# Nanobody substitutions against a NUDIX domain-containing protein

The target is a NUDIX domain-containing protein from Actinomycetes.

Target sequence: MATPEYVLRLREKIGHDLLLLPGVCAVIVRENAGEREVLLVRRADNGQWTPVTGIADPGEDADTAAVRETLEETGVRIEVDRVTWIETLEPQTYANGDRCQFFDTCLLAHPVGGEARVGDEESTEVRWFPVSALPPMKARFERKVAHALSGDPRVLIGADGR

Starting nanobody, numbered sequentially along the chain: EVQLVESGGGLVKPGGSLRLSCAASGFSIDDYILAWFRQAPGKEREFVSAIGFNGFSAYADSVKGRFTISRDNAKNSLYLQMNSLRAEDTAVYYCAARDADSDDGEYEYWGQGTLVTVSS

The predicted pose of the binder on its target:
Amino acid sequence: MATPEYVLRLREKIGHDLLLLPGVCAVIVRENAGEREVLLVRRADNGQWTPVTGIADPGEDADTAAVRETLEETGVRIEVDRVTWIETLEPQTYANGDRCQFFDTCLLAHPVGGEARVGDEESTEVRWFPVSALPPMKARFERKVAHALSGDPRVLIGADGR
Amino acid sequence: EVQLVESGGGLVKPGGSLRLSCAASGFSIDDYILAWFRQAPGKEREFVSAIGFNGFSAYADSVKGRFTISRDNAKNSLYLQMNSLRAEDTAVYYCAARDADSDDGEYEYWGQGTLVTVSS
Repeated sequence: MATPEYVLRLREKIGHDLLLLPGVCAVIVRENAGEREVLLVRRADNGQWTPVTGIADPGEDADTAAVRETLEETGVRIEVDRVTWIETLEPQTYANGDRCQFFDTCLLAHPVGGEARVGDEESTEVRWFPVSALPPMKARFERKVAHALSGDPRVLIGADGR
Repeated sequence: EVQLVESGGGLVKPGGSLRLSCAASGFSIDDYILAWFRQAPGKEREFVSAIGFNGFSAYADSVKGRFTISRDNAKNSLYLQMNSLRAEDTAVYYCAARDADSDDGEYEYWGQGTLVTVSS
């Protein structure tokens, strides 16, 4: 995902200091021919599959950010069904020395229109995967996808899913 | 002393089956993405299949529908069931592990390989 303008302006003032940023993760599920499918994107920077992720802009709630990011990256319009998981991710230091940490909100959503396609330069592929053939992902994404598909109504908190 | 040790390779006729095993020691596979790669003589090593933390799996197009990857965390082991084998499946098969939380996609542990030969 592209670095939002407000983050770039903060970096001009604070340098590399740790920024806590509001992240979103959208697990987008549809029914197709009697099987559920999940929309995933393949990251241009590392070749890994993920749900749609992004950073909320100033003034955005998590569901608004998820809708905007999904449309921008994939061309799919979604409606958010609920929050599924809230977690502050481990801090990350980028190659340029910038330190970030995401307060991440994971959401379950469903498509209401549009056709899945690569929508910007951040992804090289966008694809619906049947749940029986989901690709391996980072552990945190596999947990979020599995929980969203499980039917468990709880909103989980933290890396351990309490 | 982390180790991954493959077994189950051998000689098989086209159309036959083999089951490869990979036993891990010195670490728990629970938090790892596990994979099989193969390398035929004179060729680059190529991806065969991978299986994730929650059992999500991917396959190279050339093996899809014929090979099945599985893991048994209680036995600290990875498996590859290979059916309908073809001559082009002849290769040394390697198991590999990478941290499920790694951003770079690099496999940090590798086995020494087991030879599979598919020949009449």

All structures and outcomes here come from computation, and none has been measured experimentally.

## Design 1

Binder Ser102, in CDR3, makes a backbone hydrogen bond with target Gln48. Is S102D likely to strengthen binding over the starting baseline?

No, it is predicted to weaken it. The variant cannot be placed reliably on the target. One possible reason is that another negative charge unsettles a loop already rich in aspartate.

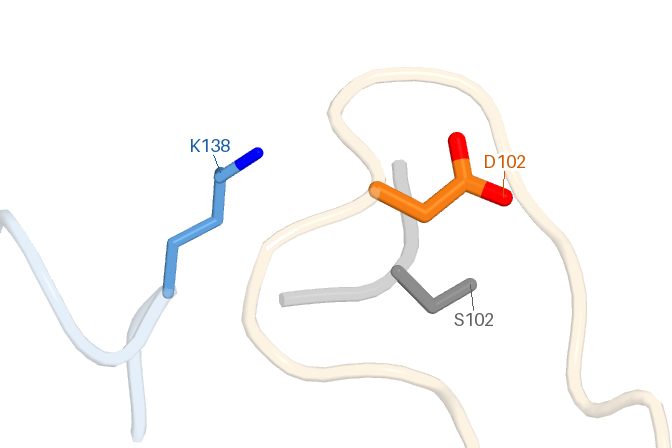
S102D near target Lys138, with the old side chain gray, the new one orange and the target blue. Only one of the repeated predictions is pictured each time, with dashes for its possible hydrogen bonds; the text follows the consensus of the predictions, so the two can differ.

## Design 2

Binder Asn54, in CDR2, rests against the target's helix residue Glu142 and shares a backbone hydrogen bond with it. Is N54G something I'd regret ordering?

Not really; predicted binding is about the same, and the baseline stays. Glycine keeps the hydrogen bond and gives up the packing, which suggests that the asparagine side chain contributes little overall.

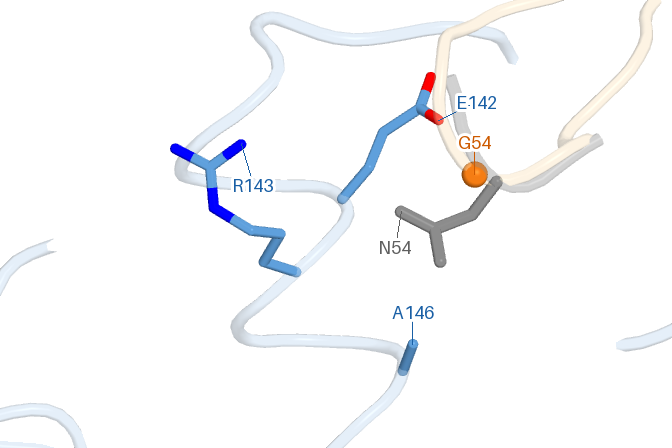
N54G beside target Glu142, Arg143 and Ala146.

## Design 3

Binder Ala100, in CDR3, grazes target Met137, Lys138 and Ala139. Is the A100P variant worse at binding than the baseline?

Yes, it is predicted to be far worse and is dropped. No dependable bound arrangement emerges. Proline restricts the backbone and removes its amide hydrogen, either of which could disrupt the loop's fit.

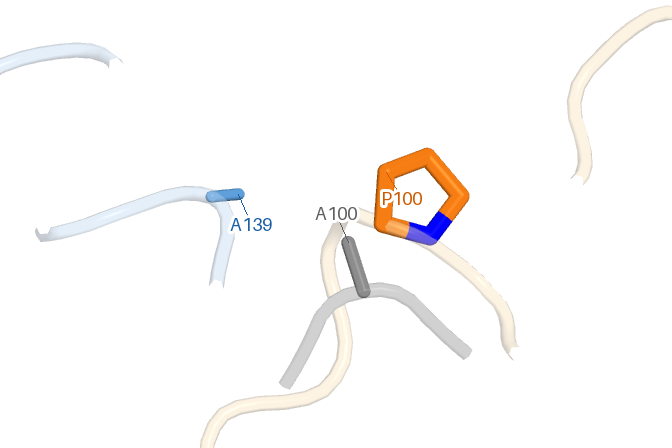
A100P beside target Ala139.

## Design 4

Binder Asn54 still meets target Glu142 through packing and a backbone hydrogen bond. Is N54V good or bad for binding?

Good, with a large predicted gain, and it becomes the baseline. Valine keeps both interactions and also lies against target Arg143. Glutamate and arginine have nonpolar stems beneath their charged tips, which a compact hydrophobic group can cover. Since glycine is neutral here, the gain probably comes from adding valine more than from removing asparagine.

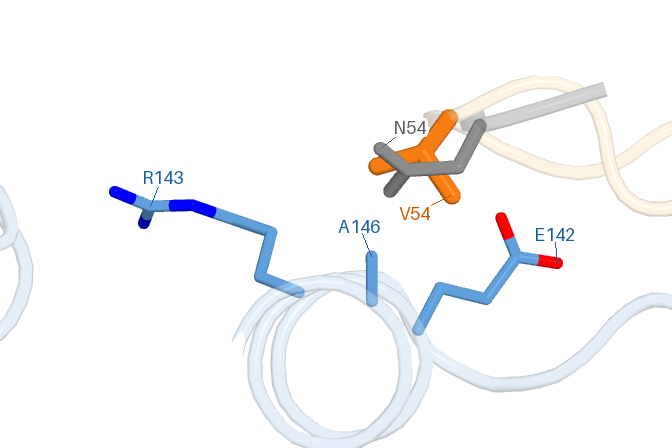
N54V beside target Glu142, Arg143 and Ala146.

## Design 5

Binder Gly105, in CDR3, only brushes target Asn46 and Gln48. What does G105L do to affinity?

Nothing meaningful; predicted affinity holds steady, and the baseline keeps glycine. Leucine settles against target Asn46, Gly47 and Gln48, but this rather polar patch may offer little reward for hydrophobic contact.

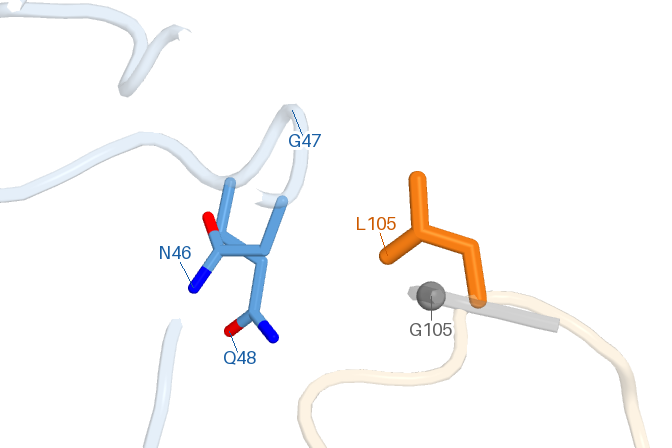
G105L beside target Asn46, Gly47 and Gln48.

## Design 6

Binder Ile51, in CDR2, has marginal contact with target Pro136. If I51W is introduced, is binding predicted to drop?

Yes, it is predicted to drop steeply, so isoleucine stays. The complex is too uncertain for its contacts to be read. This position usually faces a nanobody's core, where a bulky tryptophan could distort CDR2.

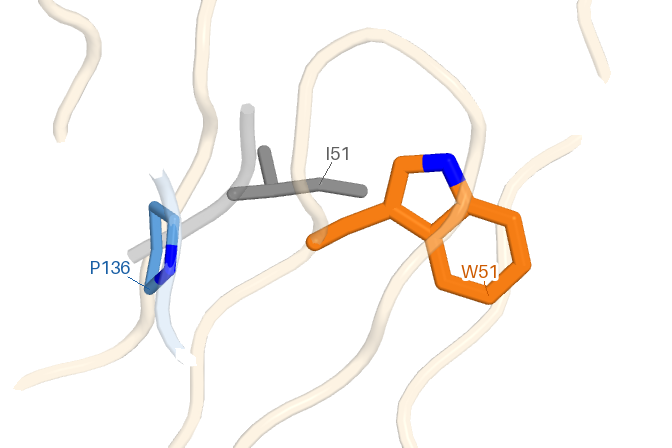
I51W near target Pro136.

## Design 7

Binder Phe53, in CDR2, lies against target Ala139 and Arg143 and has a backbone hydrogen bond with Glu142. Is F53V likely to strengthen binding?

Yes, the predicted gain is large, and F53V joins the baseline. Valine retains the Ala139 packing and the hydrogen bond but leaves Arg143, which now forms a salt bridge with binder Asp31. Binder Ile33 loses its packing with target Met137. The smaller side chain may fit the helix more easily and free the arginine to reach CDR1.

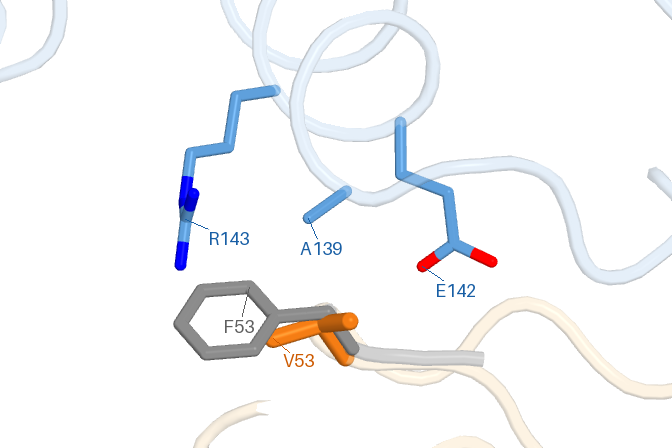
F53V beside target Ala139, Glu142 and Arg143.

## Design 8

Binder Val54 covers target Glu142 and Arg143. Binder Asp103 has a salt bridge with target Lys138 and a backbone hydrogen bond with target Gln48, which binder Gly105 skims. Would I regret ordering V54R/D103E/G105H?

Probably; predicted binding gets much worse, and the baseline stands. The variant finds no convincing position on the target. Arginine might repel target Arg143, or the longer glutamate might misalign the salt bridge, but no substitution can be blamed individually.

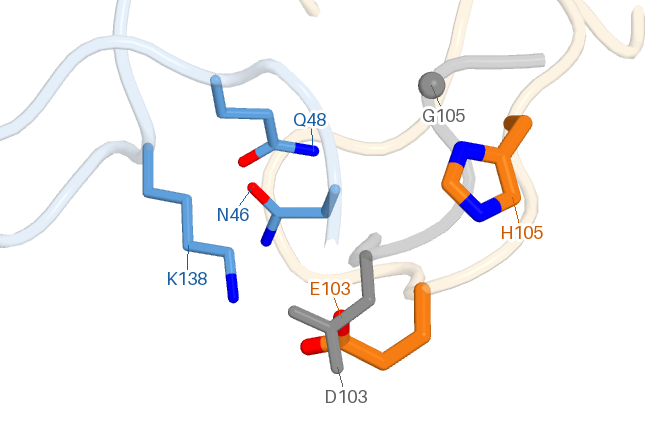
D103E and G105H, laid onto the baseline's pose, near target Asn46, Gln48 and Lys138.

## Design 9

Binder Asp31, in CDR1, forms a salt bridge with target Arg143; binder Ala58, in CDR2, rests on target Pro136; and binder Gly105 skims target Gln48. Is D31N/A58S/G105L worse at binding than the baseline?

No, it is predicted to be better, and all three substitutions carry forward. Asn31 holds Arg143 through a hydrogen bond, Ser58 only grazes Pro136, and Leu105 lies against target Gly47 and Gln48. Binder Ala100 also gains a backbone-to-backbone hydrogen bond with target Ala139, which may seat CDR3 more firmly. G105L alone is neutral on an earlier baseline, and the credit here cannot be assigned to any one change.

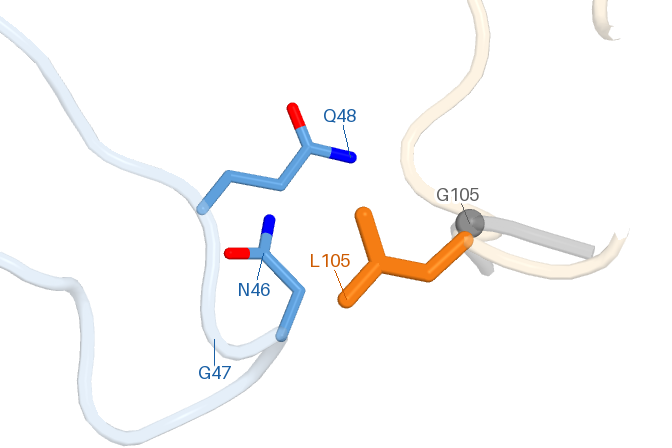
G105L beside target Asn46, Gly47 and Gln48.

## Design 10

Binder Leu105 sits against Gly47 and Gln48 on a target strand. Is L105I good or bad for binding?

Neither, according to the prediction, so leucine stays. Isoleucine packs against Gln48 alone, suggesting that the Gly47 contact matters little.

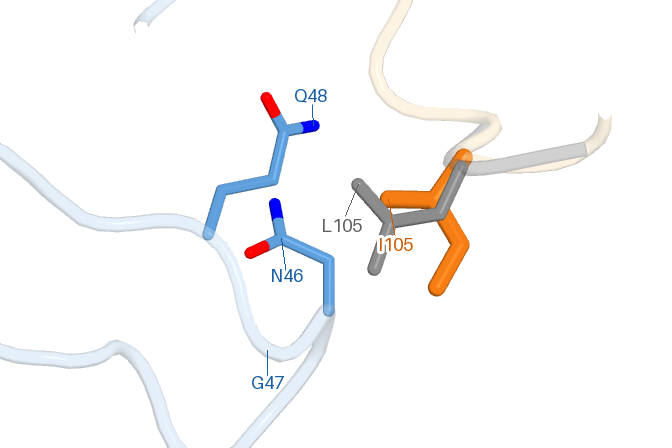
L105I beside target Asn46, Gly47 and Gln48.

## Design 11

Binder Val53 rests on target Ala139 and Glu142, binder Ser58 grazes target Pro136, and binder Asp103 bonds with target Gln48 and Lys138. What does V53L/S58I/D103Q do to affinity?

It sharply lowers predicted affinity and is set aside. There is no trustworthy model of the new contacts. Glutamine cannot form the salt bridge with Lys138, and the larger CDR2 side chains may crowd the interface, but these effects cannot be separated.

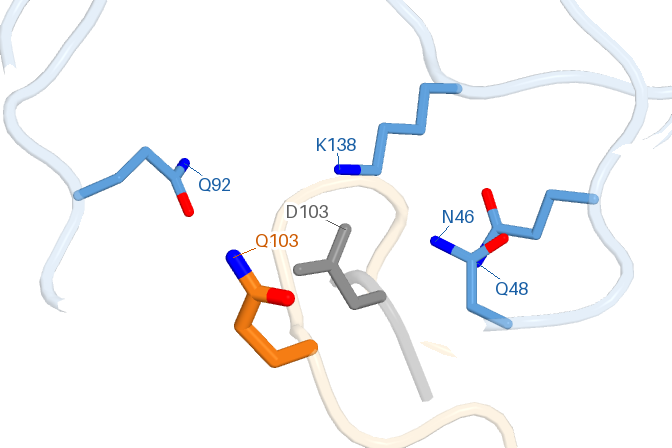
D103Q, laid onto the baseline's pose, near target Asn46, Gln48, Gln92 and Lys138.

## Design 12

Binder Phe56, in CDR2, nestles among target Leu134, Met137, Glu142, Val145 and Ala146. Assuming F56L is introduced, is binding predicted to fall?

Yes, a large fall is predicted, and phenylalanine stays. Leucine loses Met137 while keeping the other neighbors. Binder Leu56 and Gly55 gain backbone hydrogen bonds with target Glu142, and binder Ser58 meets target Ala133, yet these do not compensate. The aromatic ring probably fills this largely hydrophobic space between loop and helix more completely.

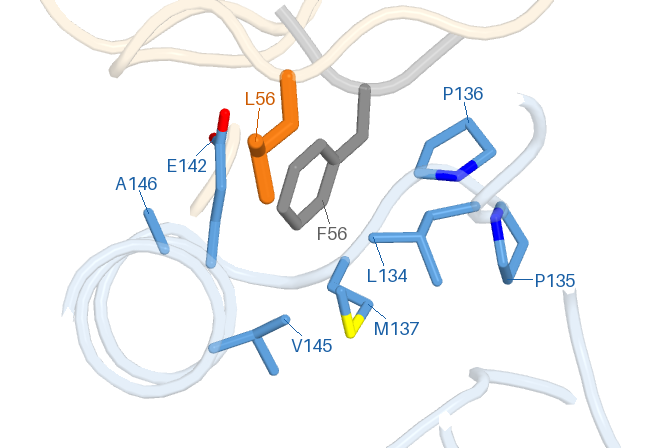
F56L among target Leu134, Met137, Glu142, Val145 and Ala146.

## Design 13

Binder Val53 packs against target Ala139 and Glu142, with a backbone hydrogen bond to the latter. Is V53N likely to strengthen binding?

No, it is predicted to weaken it greatly, so valine remains. Asparagine keeps the hydrogen bond and the Ala139 contact but no longer packs against Glu142, and binder Val54 loses target Arg143. A polar amide seems a poor replacement for a compact nonpolar group against this helix.

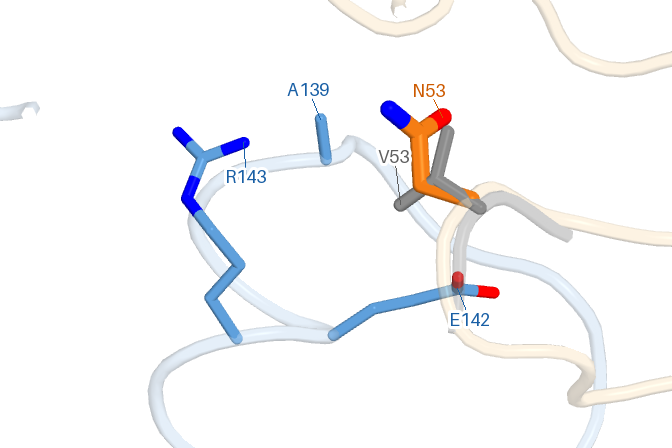
V53N beside target Ala139, Glu142 and Arg143.

## Design 14

Binder Asp104, in CDR3, makes only glancing contact with target Gln48. Is D104N an order I'd regret?

Not really; computed binding is essentially unchanged, and the baseline stays. Asparagine has the same faint contact, so the charge here appears to matter little.

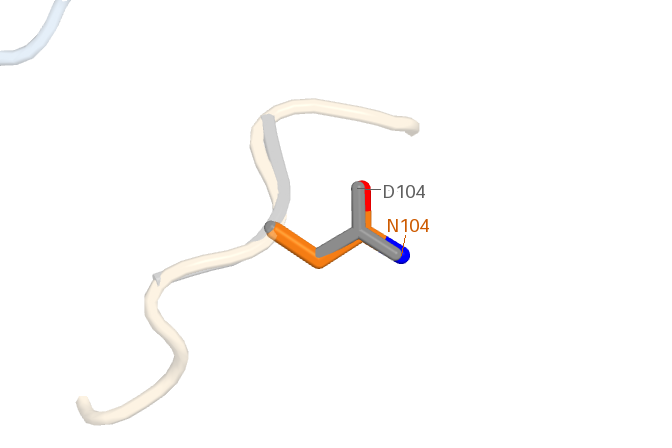
D104N, with no target residue close enough to be drawn.

## Design 15

Binder Val54 covers target Glu142 and Arg143, binder Phe56 sits between the target's loop and helix, and binder Asp101, in CDR3, brushes target Lys138 and Ala139. Is V54A/F56S/D101L worse at binding than the baseline?

Yes, it is predicted to be far worse and is discarded. Its placement on the target is uncertain. Lost hydrophobic bulk at positions 54 and 56 is a plausible cause, though this design isolates none of its substitutions.

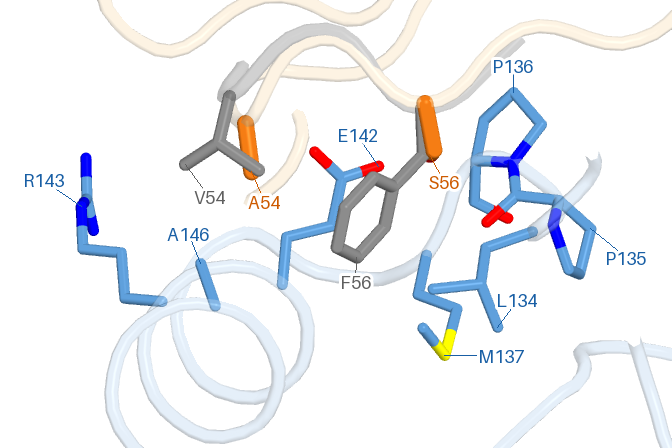
F56S and V54A, laid onto the baseline's pose, near target Leu134, Met137, Glu142, Arg143 and Ala146.

## Design 16

Binder Arg98, at the start of CDR3, scarcely reaches target Gln48. Is R98L good or bad for binding?

Bad; predicted binding declines, and arginine stays. Leucine makes no consistent contact with the target, but so small a change in contacts does not explain the decline.

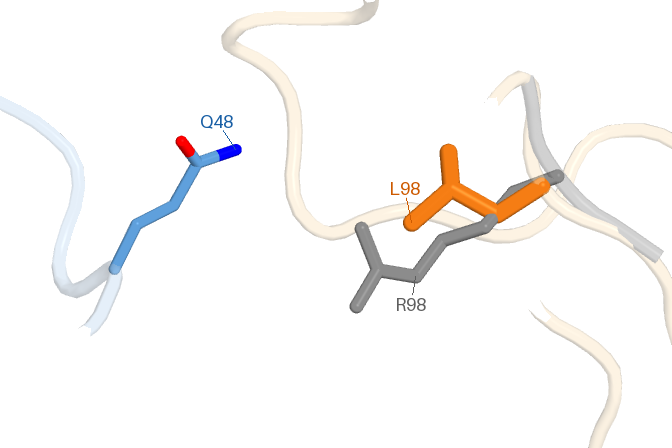
R98L near target Gln48.

## What does this target want from a binder?

The best design overall carries D31N/F53V/N54V/A58S/G105L and is predicted to bind far better than the start, with a confidently modelled interface.

Its sequence: EVQLVESGGGLVKPGGSLRLSCAASGFSIDNYILAWFRQAPGKEREFVSAIGVVGFSSYADSVKGRFTISRDNAKNSLYLQMNSLRAEDTAVYYCAARDADSDDLEYEYWGQGTLVTVSS

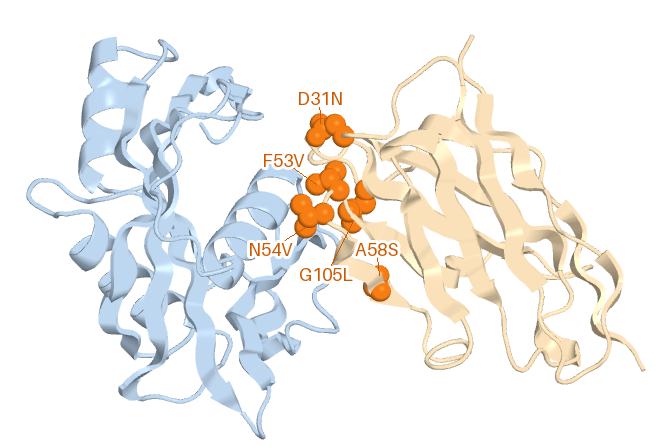
The whole final complex, with the target pale blue, the binder pale orange and side chains that differ from the start as orange spheres.

The predictions favor a hydrophobic CDR2 fitted against the target's helix and the loop before it. Binder positions 53 and 54 do best with compact, branched valines, which together cover target Ala139, Glu142 and Arg143. Position 56 favors phenylalanine, whose ring reaches from target Leu134 and Met137 to Val145 and Ala146. Nearby, binder Ile33 rests on target Pro136.

Polar contacts surround this patch in the model. Binder Asn31 hydrogen-bonds to target Arg143, and the backbones of binder Ser57 and Ala100 pair with those of target Leu134 and Ala139. Binder Ser102 and Asp103 make backbone hydrogen bonds with target Gln48. Asp103 also forms a salt bridge with target Lys138 that looks worth keeping, although it is altered only alongside other substitutions. Binder positions 104 and 105 tolerate the single changes tried.

The predictions argue against a bulky ring or polar amide at binder position 53, leucine at 56, tryptophan at 51, proline at 100, aspartate at 102 and leucine at 98. They favor matching each side chain's size and polarity to its site over simply adding contacts.